Scientist: The target is a TIGR04076 family protein from an unclassified Desulfovibrio, and the binder is a nanobody, with residues counted straight along each chain.
Target sequence: MDKKGCSGAPKRHPLKMTVVKLTRAEEMFPELPEGCIENFEHVCPRFKLGQTFHIDENGNCREDFPCAWAWNDNYAVITTMQAGGHFCQKRAGVQYTCCTDGLRPVVFKVEWFDDTDLPATEAKEGK
Starting nanobody: EVQLVESGGGTVQPGGSLRLSCEVSGTIFRIYTAGWDRQAPGKQRELVATISSSGYANYADSVKGRFAISRDKDKNTVYLEMNNLKPEDTAVYYCDVVASYRPGSDGRRSWGQGTQVTVSS

The two are predicted to dock like this:
Amino acid sequence: MDKKGCSGAPKRHPLKMTVVKLTRAEEMFPELPEGCIENFEHVCPRFKLGQTFHIDENGNCREDFPCAWAWNDNYAVITTMQAGGHFCQKRAGVQYTCCTDGLRPVVFKVEWFDDTDLPATEAKEGK
Amino acid sequence: EVQLVESGGGTVQPGGSLRLSCEVSGTIFRIYTAGWDRQAPGKQRELVATISSSGYANYADSVKGRFAISRDKDKNTVYLEMNNLKPEDTAVYYCDVVASYRPGSDGRRSWGQGTQVTVSS
């Protein structure tokens, strides 16, 4: 029963990860909390709104990602969606997630990126 | 510590082409991404194109197929080839990079001063 090879293995989805919101610290707090440095930037300096990252079918993207923390925060969502999993919040193939910066979090949209890179085995019938 | 200087802007007729250059100088250990934004009068700044260190390029829908971003790592220069230009492309174009200057540190974004592109008939 378990001796079959990997033929017919579940499809791995490449992903598109888009910055859909850069929060400002003023959105979280009317004044910065105790302990913030004086030259703290009120918007994340590593991402910009609309920036997109491509995660290929092998999971490669980490070297392009400018923040190790945000990558680690989102890794469970990334790996789940690559394997074809999805969450109850949205339709299959879409998830919103964020980094764990408590002062000015960055919000990402993670999607299956299937229109240009999917295998042709489910190519459209001529309808 | 990183400085960006854009050049190559100007005035062209619709359908014309321009090539923008962005020279990056300063102490750099790694560039994670480079890109171009633009801002038209009275409009918000918008992303035009990005290119990753691995060479993956991404474009705003309004410029796909017409614009191409590239890098020359030896010269630390980022380019934007703009073809089939339209009046809607009129804007100040800003280069940016996200870079670090020591191993193991996350990147930080720096912006250039901008170069004007005008497309008029």
Every structure and binding effect discussed here comes from a model, so experiments might tell a different story. The first round joins two edits, G35N/S53T. The binder's G35, in CDR1, only just comes near the target's K48, while its S53, in CDR2, hydrogen-bonds to the target's D64. What happens?

Colleague: The predicted effect is negative, so the start remains the running best. The model gives no clear pose for the variant, so N35 and T53 have no contacts to read. Either edit could be responsible, and the structure can't say which.

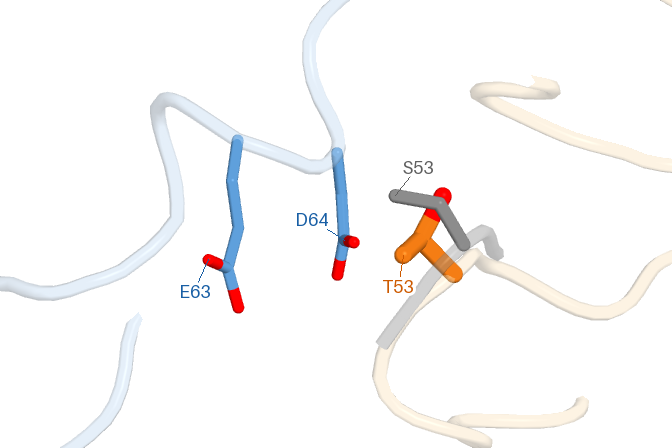
Close-up of S53T, with the old side chain gray, the new one orange and the target's E63 and D64 blue. Only one of the repeated predictions is pictured each time, with dashes for its possible hydrogen bonds; the text goes by what most predictions agree on, which may be fewer bonds.

Scientist: The next round changes the same two binder positions, as G35T/S53E. The old residues are again G35, close to the target's K48, and S53, bonded to its D64. How does glutamate do there?

Colleague: This variant is expected to be a much weaker binder, and it is dropped. Again no trustworthy pose emerges. One likely reason is charge: E53 would put a negative side chain beside the target's acidic E63 and D64. T35 changes too, so the blame can't be assigned firmly.

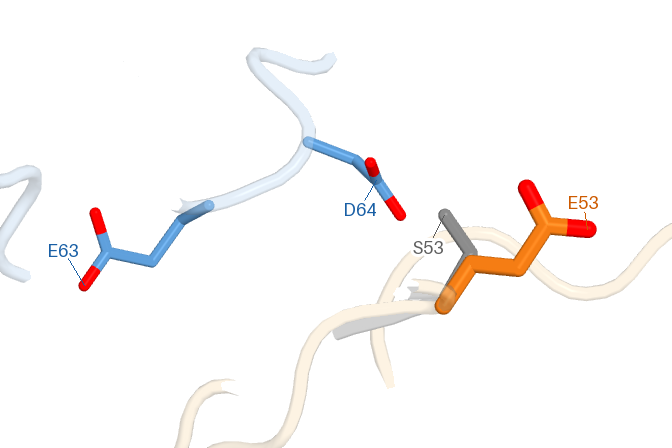
Close-up of S53E, with the target's E63 and D64 drawn.

Scientist: Now Y56D/D106Y. The binder's Y56, in CDR2, packs against the target's H54. Its D106, in CDR3, lies against R46, P66 and C67 of the target, and its side chain hydrogen-bonds to the backbone of A68. What if one loses its ring and the other gains one?

Colleague: The pair is predicted to destabilize the complex strongly, so the running best stands. The new contacts can't be read with any confidence. Perhaps Y106 misses the acid group that reached A68, but D56 also gives up an aromatic ring beside H54, and the round doesn't separate the two.

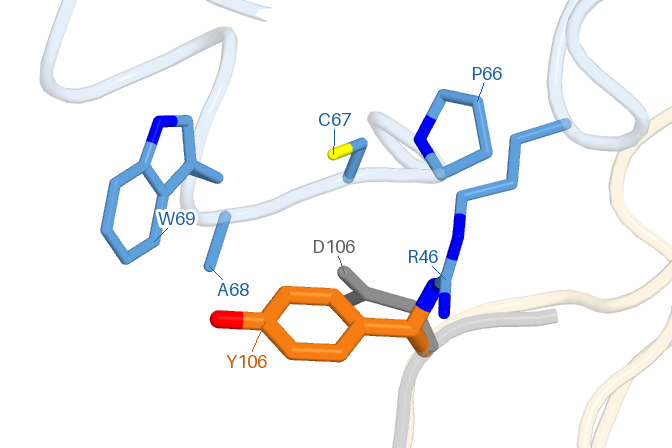
Close-up of D106Y, with the target's R46, P66, C67, A68 and W69 drawn.

Scientist: A single edit next, R30K. R30 is in the binder's CDR1 and has no steady contact with the target. Does trading one positive side chain for another matter?

Colleague: It does: the predicted effect is positive, and K30 is carried forward in the new running best. K30 packs against the target's E63 and hydrogen-bonds to that residue's backbone. A positive side chain suits an acidic neighbor, but arginine is positive too, so charge alone doesn't explain the gain. The difference in side-chain shape may matter.

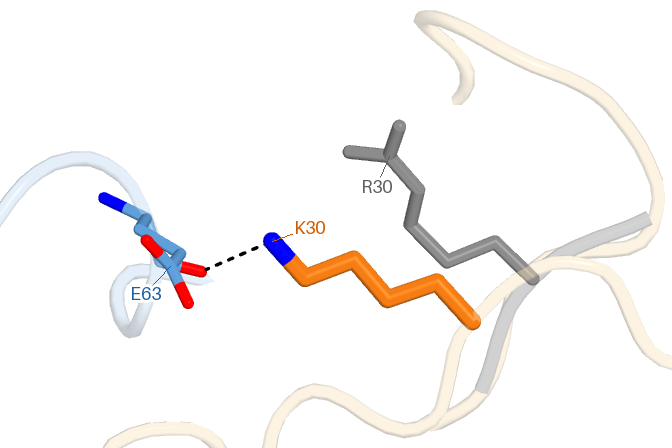
Close-up of R30K, with the target's E63 drawn.

Scientist: On top of K30 comes S54R/N58D, both in CDR2. The binder's S54 hydrogen-bonds to the target's D64 through its side chain and its backbone, and N58 packs against the target's T52. Do a new positive charge and a new negative one help?

Colleague: Together they are expected to make a stronger binder, and both are kept. R54 forms salt bridges with the target's D56 and D64, reaches the backbones of H54 and N60, and packs against C61, E63 and D64. D58 still touches T52 and adds a hydrogen bond to H54. The likely reason is charge, with R54 now facing acidic residues, though this round alone can't divide the credit.

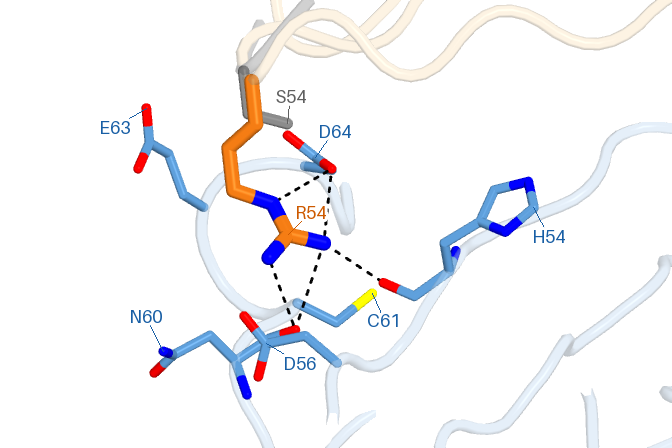
Close-up of S54R, with the target's H54, D56, N60, C61, E63 and D64 drawn.

Scientist: Then R54Y tests that arginine alone. R54 has just been seen bridging the target's D56 and D64 and reaching the H54 and N60 backbones. Can a tyrosine stand in?

Colleague: The predicted effect is strongly negative, so R54 stays. The nanobody shifts on the target. Y54 hydrogen-bonds to H54 and E63 and packs against R62, E63 and P119, but the salt bridges are gone, and the binder's S52 loses its hydrogen bond to D64. The plain inference is that a neutral ring can't replace a positive charge among these acids.

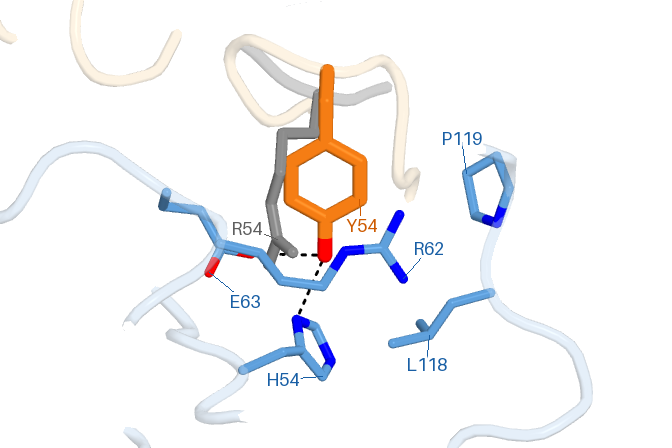
Close-up of R54Y, with the old binder laid onto the new pose and the target's H54, R62, E63, L118 and P119 drawn.

Scientist: Over to CDR3 with R109P. The binder's R109 pairs backbone to backbone with the target's P45, and its side chain bonds to the R46 backbone and to Q51. It also packs on K48, despite their matching charges. What does proline do?

Colleague: It is predicted to destabilize the complex by a wide margin, and R109 is retained. The variant's pose is too uncertain to interpret. Proline has no long polar side chain to reach R46 or Q51, which probably hurts.

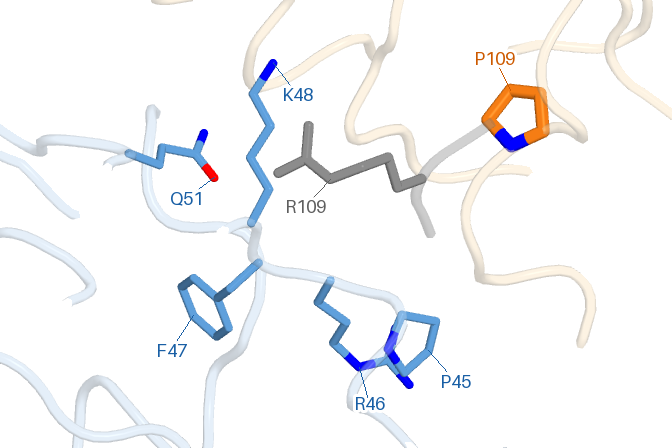
Close-up of R109P, with the variant laid onto the earlier design's pose and the target's P45, R46, F47, K48 and Q51 drawn.

Scientist: D58N puts the original asparagine back at 58, while R54 stays. The binder's D58 touches the target's T52 and H54 and hydrogen-bonds to H54. Is the aspartate doing anything?

Colleague: It seems so, since the variant is expected to be a weaker binder and D58 remains. N58 keeps T52 but loses H54. An acid may simply suit a histidine better than a neutral amide does. This round isolates D58, and supports it at least with R54 present.

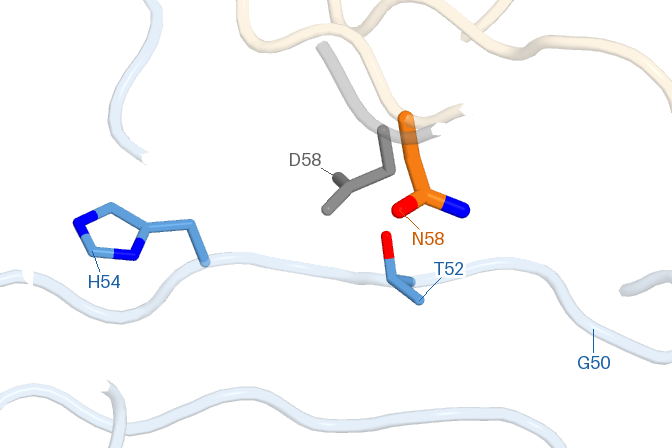
Close-up of D58N, with the target's G50, T52 and H54 drawn.

Scientist: Back to 109 with the milder R109K. The arginine there holds the target's P45 by its backbone, and the R46 backbone and Q51 by its side chain. Is a positive charge enough?

Colleague: Not by this prediction: the effect is negative, and the running best keeps R109. K109 retains the P45 pairing and packs on P45, F47 and K48. Its side chain now bonds to the backbones of C44 and F47, no longer to R46 or Q51. Arginine's larger polar group may be the better fit, though the swapped contacts don't settle it.

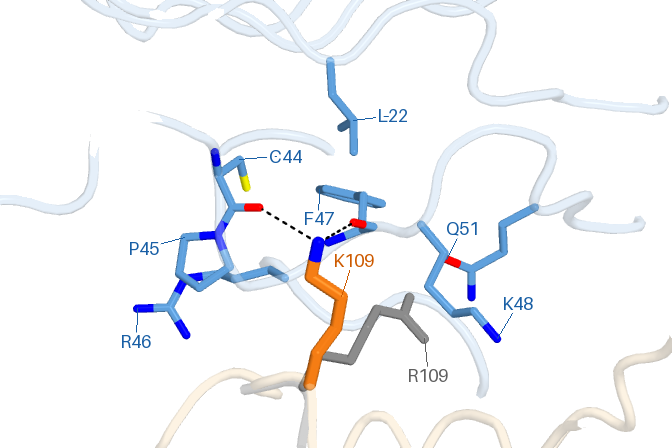
Close-up of R109K, with the target's L22, C44, P45, R46, F47, K48 and Q51 drawn.

Scientist: The next round is G35A/Y56R. In the binder, G35 is barely within range of the target's K48, and Y56 packs against H54. Does a small step at 35 and a charge at 56 work?

Colleague: The pair is expected to be a far weaker binder and goes no further. A35 packs on K48 and R56 still touches H54, yet R54 loses its salt bridge with the target's D56, and Y32 comes away from D64. Losing the aromatic ring beside H54 may contribute, but A35 could matter as well.

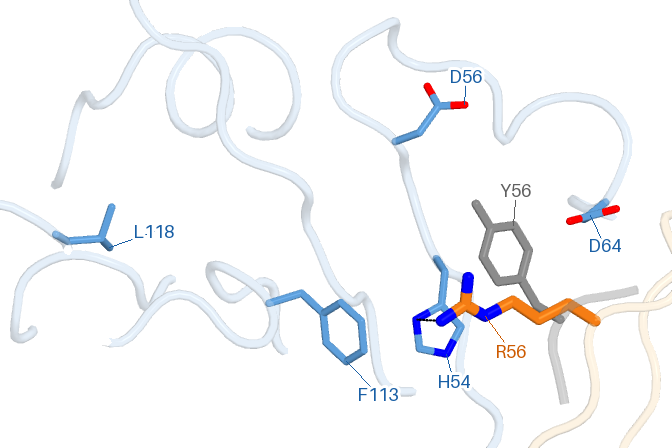
Close-up of Y56R, with the target's H54, D56, D64, F113 and L118 drawn.

Scientist: Now G55R/R109F. The binder's G55, in CDR2, lies at the fringe of the target's P119 and A120. R109 makes its usual contacts with P45, R46, K48 and Q51. Would an aromatic ring at 109 do?

Colleague: This combination is predicted to destabilize the complex strongly, so neither edit survives. The pose moves. F109 keeps its backbone pairing with P45 and its packing on K48, but its ring forms no hydrogen bond to R46 or Q51. R55 hovers near the target's E125 and K127. Lost polarity at 109 is a reasonable suspect, not a proven one, because R55 came with it.

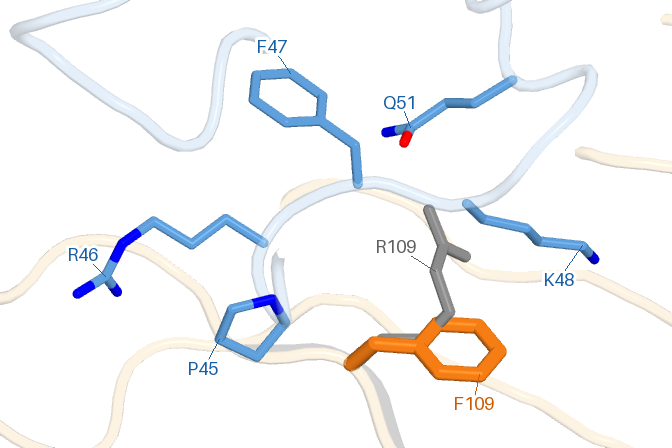
Close-up of R109F, with the target's P45, R46, F47, K48 and Q51 drawn.

Scientist: D58T/R108H comes next. The binder's D58 bonds to the target's H54 and touches T52. R108, in CDR3, makes a salt bridge with E41 and packs on P45. Can both charges be softened?

Colleague: The predicted effect is negative, and the running best is unchanged. T58 touches T52 but not H54, much as N58 did. H108 still hydrogen-bonds to E41 and packs on P45. The loss of the acid near H54 looks the likelier cause, though the edits weren't tried separately.

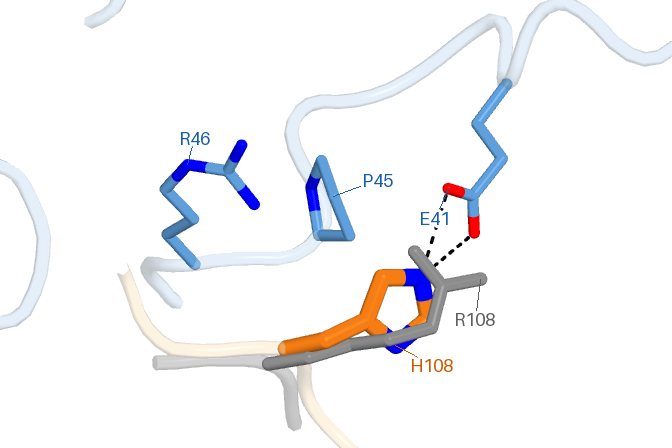
Close-up of R108H, with the target's E41, P45 and R46 drawn.

Scientist: G55L tries position 55 by itself. The glycine there scarcely reaches the target's P119 and A120. Does a greasy side chain fill the space?

Colleague: It is expected to bind more weakly, so G55 stays. L55 makes only marginal contact with P119, while R54 gains packing on N60. These contacts don't explain the loss. The bulk of leucine may be awkward in this part of CDR2.

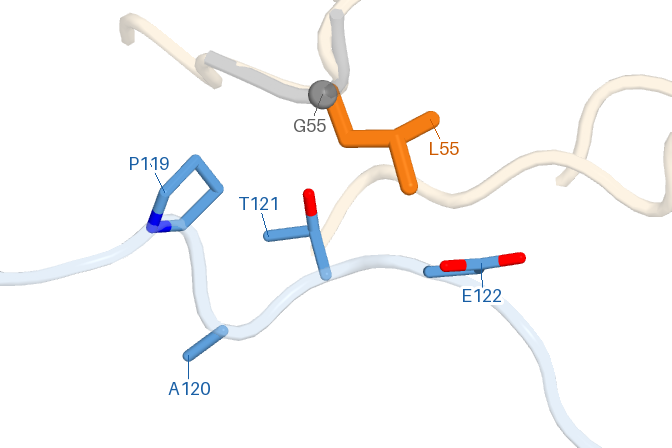
Close-up of G55L, with the target's P119, A120, T121 and E122 drawn.

Scientist: Next is D96Q. The binder's D96, in CDR3, packs on the target's K48 and forms a salt bridge with it. Does it need the charge, or just a polar group of similar character?

Colleague: The charge appears to matter: the variant is predicted to destabilize the complex badly, and D96 is kept. No dependable pose shows where Q96 goes. Glutamine is polar but neutral, so it can't form that salt bridge with K48.

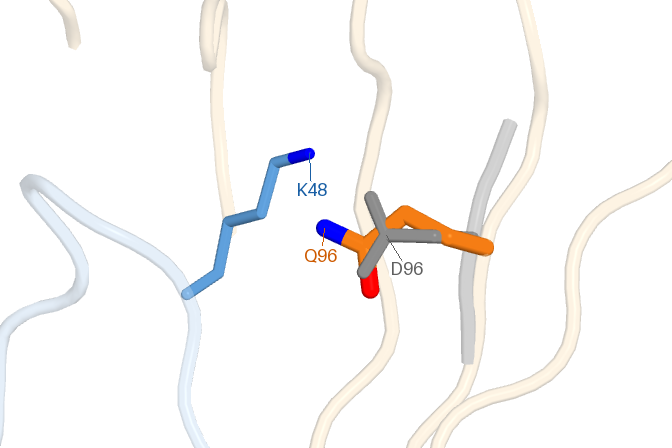
Close-up of D96Q, with the target's K48 drawn.

Scientist: Positions 35 and 53 return as G35R/S53D. The binder's G35 is still just short of firm contact with K48. S53 now bonds to D64 through side chain and backbone, and its side chain also reaches the E63 backbone. What does this pair do?

Colleague: A much weaker binder is expected, and the running best holds. The model doesn't settle on a pose. D53 would bring a negative charge to the acidic E63 and D64, as E53 did, and repulsion is a fair guess. R35 is a large change as well, and may share the blame.

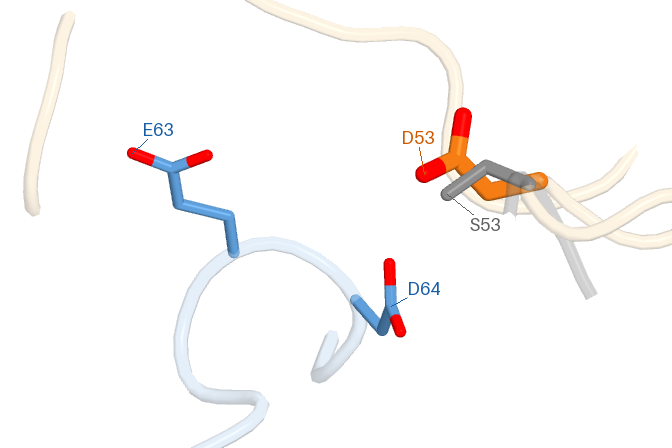
Close-up of S53D, with the target's E63 and D64 drawn.

Scientist: What about the opposite charge, in S53R/A57L? S53 has the E63 and D64 bonds just described, and the binder's A57, also in CDR2, has no steady contact with the target.

Colleague: The predicted effect is positive, and both edits join the running best. R53 packs against E63 and keeps its backbone bond to D64. L57 packs on A120, T121 and E122 of the target and pairs backbone to backbone with A120. Nearby, G55 now pairs with E122 in the same way. K30 loses its bond to the E63 backbone. Positive charge near acids and added greasy contact are both plausible reasons, and the round doesn't rank them.

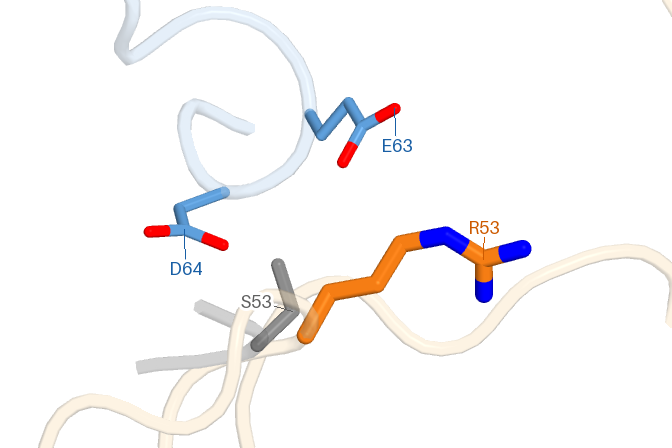
Close-up of S53R, with the target's E63 and D64 drawn.

Scientist: R54M/D106L follows. The binder's R54 bridges the target's D56 and D64, and D106 packs on R46, P66 and C67 while bonding to the A68 backbone. Can uncharged side chains hold these places?

Colleague: They are expected to give a weaker binder, so R54 and D106 remain. M54 still packs on N60, C61, E63 and D64, but has no salt bridges. L106 touches R46 and C67 and loses the A68 bond. R53 even gains a salt bridge with E63, which evidently doesn't compensate. Lost charge and polarity fit the result, with the shares unknown.

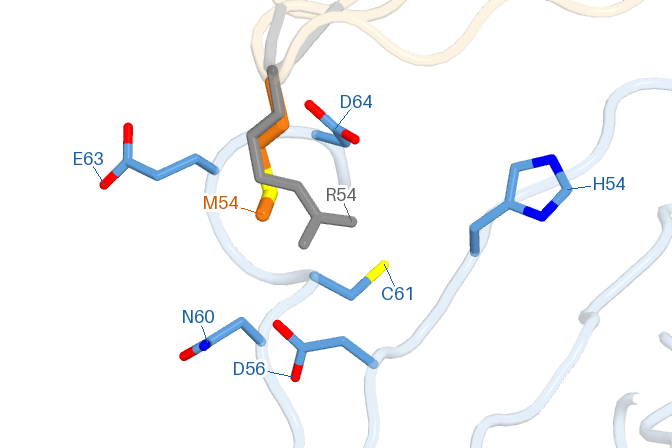
Close-up of R54M, with the target's H54, D56, N60, C61, E63 and D64 drawn.

Scientist: And Y32F/R108Y? The binder's Y32, in CDR1, packs on D64, F65 and P66 of the target, and R108 has its salt bridge with E41 and its packing on P45.

Colleague: The predicted effect is essentially neutral, so the running best is left as it is. F32 keeps all three of its neighbors, and Y108 hydrogen-bonds to E41 and still packs on P45. R54 loses its bridge to D56, and R109 its bonds to R46 and Q51, without a clear predicted penalty. The preserved aromatic packing at 32 may help explain the tie.

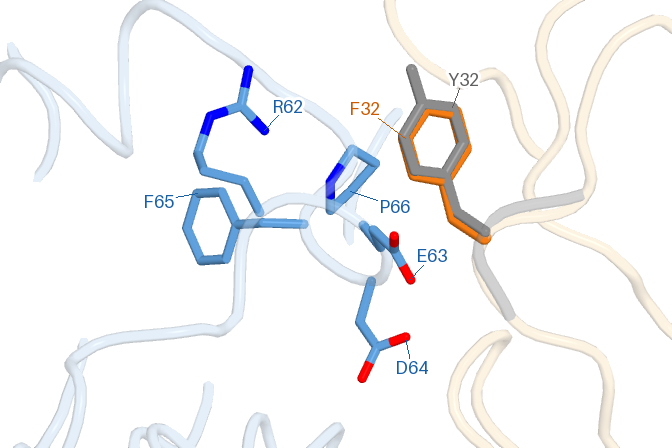
Close-up of Y32F, with the target's R62, E63, D64, F65 and P66 drawn.

Scientist: Which design comes out on top overall?

Colleague: The one carrying R30K, S53R, S54R, A57L and N58D, which is expected to be a far stronger binder than the start.
Best design: EVQLVESGGGTVQPGGSLRLSCEVSGTIFKIYTAGWDRQAPGKQRELVATISRRGYLDYADSVKGRFAISRDKDKNTVYLEMNNLKPEDTAVYYCDVVASYRPGSDGRRSWGQGTQVTVSS

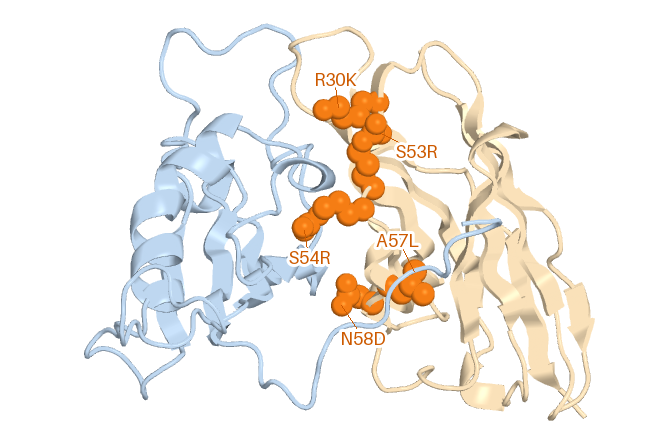
The whole final complex, with the target pale blue, the binder pale orange and the side chains that differ from the start shown as orange spheres.

Scientist: So what does this target want from a binder?

Colleague: The predictions favor positive charge in CDR2 facing the target's acidic D56, E63 and D64. R54 is the best supported: tyrosine alone does much worse, and methionine does worse alongside another edit. R53 fits the same pattern, but arrived with L57. Acids at 53 are best avoided, though each was tried with a change at 35.

Beside that patch, D58 suits H54 better than asparagine does, and threonine also fared worse in a pair. Y56 looks worth keeping against H54. L57 offers greasy contact along A120 to E122, while G55 is better left small.

At K48, the binder needs a negative charge, and D96 is the clear case. R109 should stay arginine: lysine and proline each lose on their own, and phenylalanine loses in a pair. D106 also seems worth keeping, though both of its replacements came with other edits.

K30 beats arginine when tested alone, yet its contact with E63 is no longer listed in the final interface, so that lesson is less secure. No replacement for G35 has helped, always in company with another edit. Positions 32 and 108 look more forgiving: phenylalanine and tyrosine there, tried together, leave the prediction about level.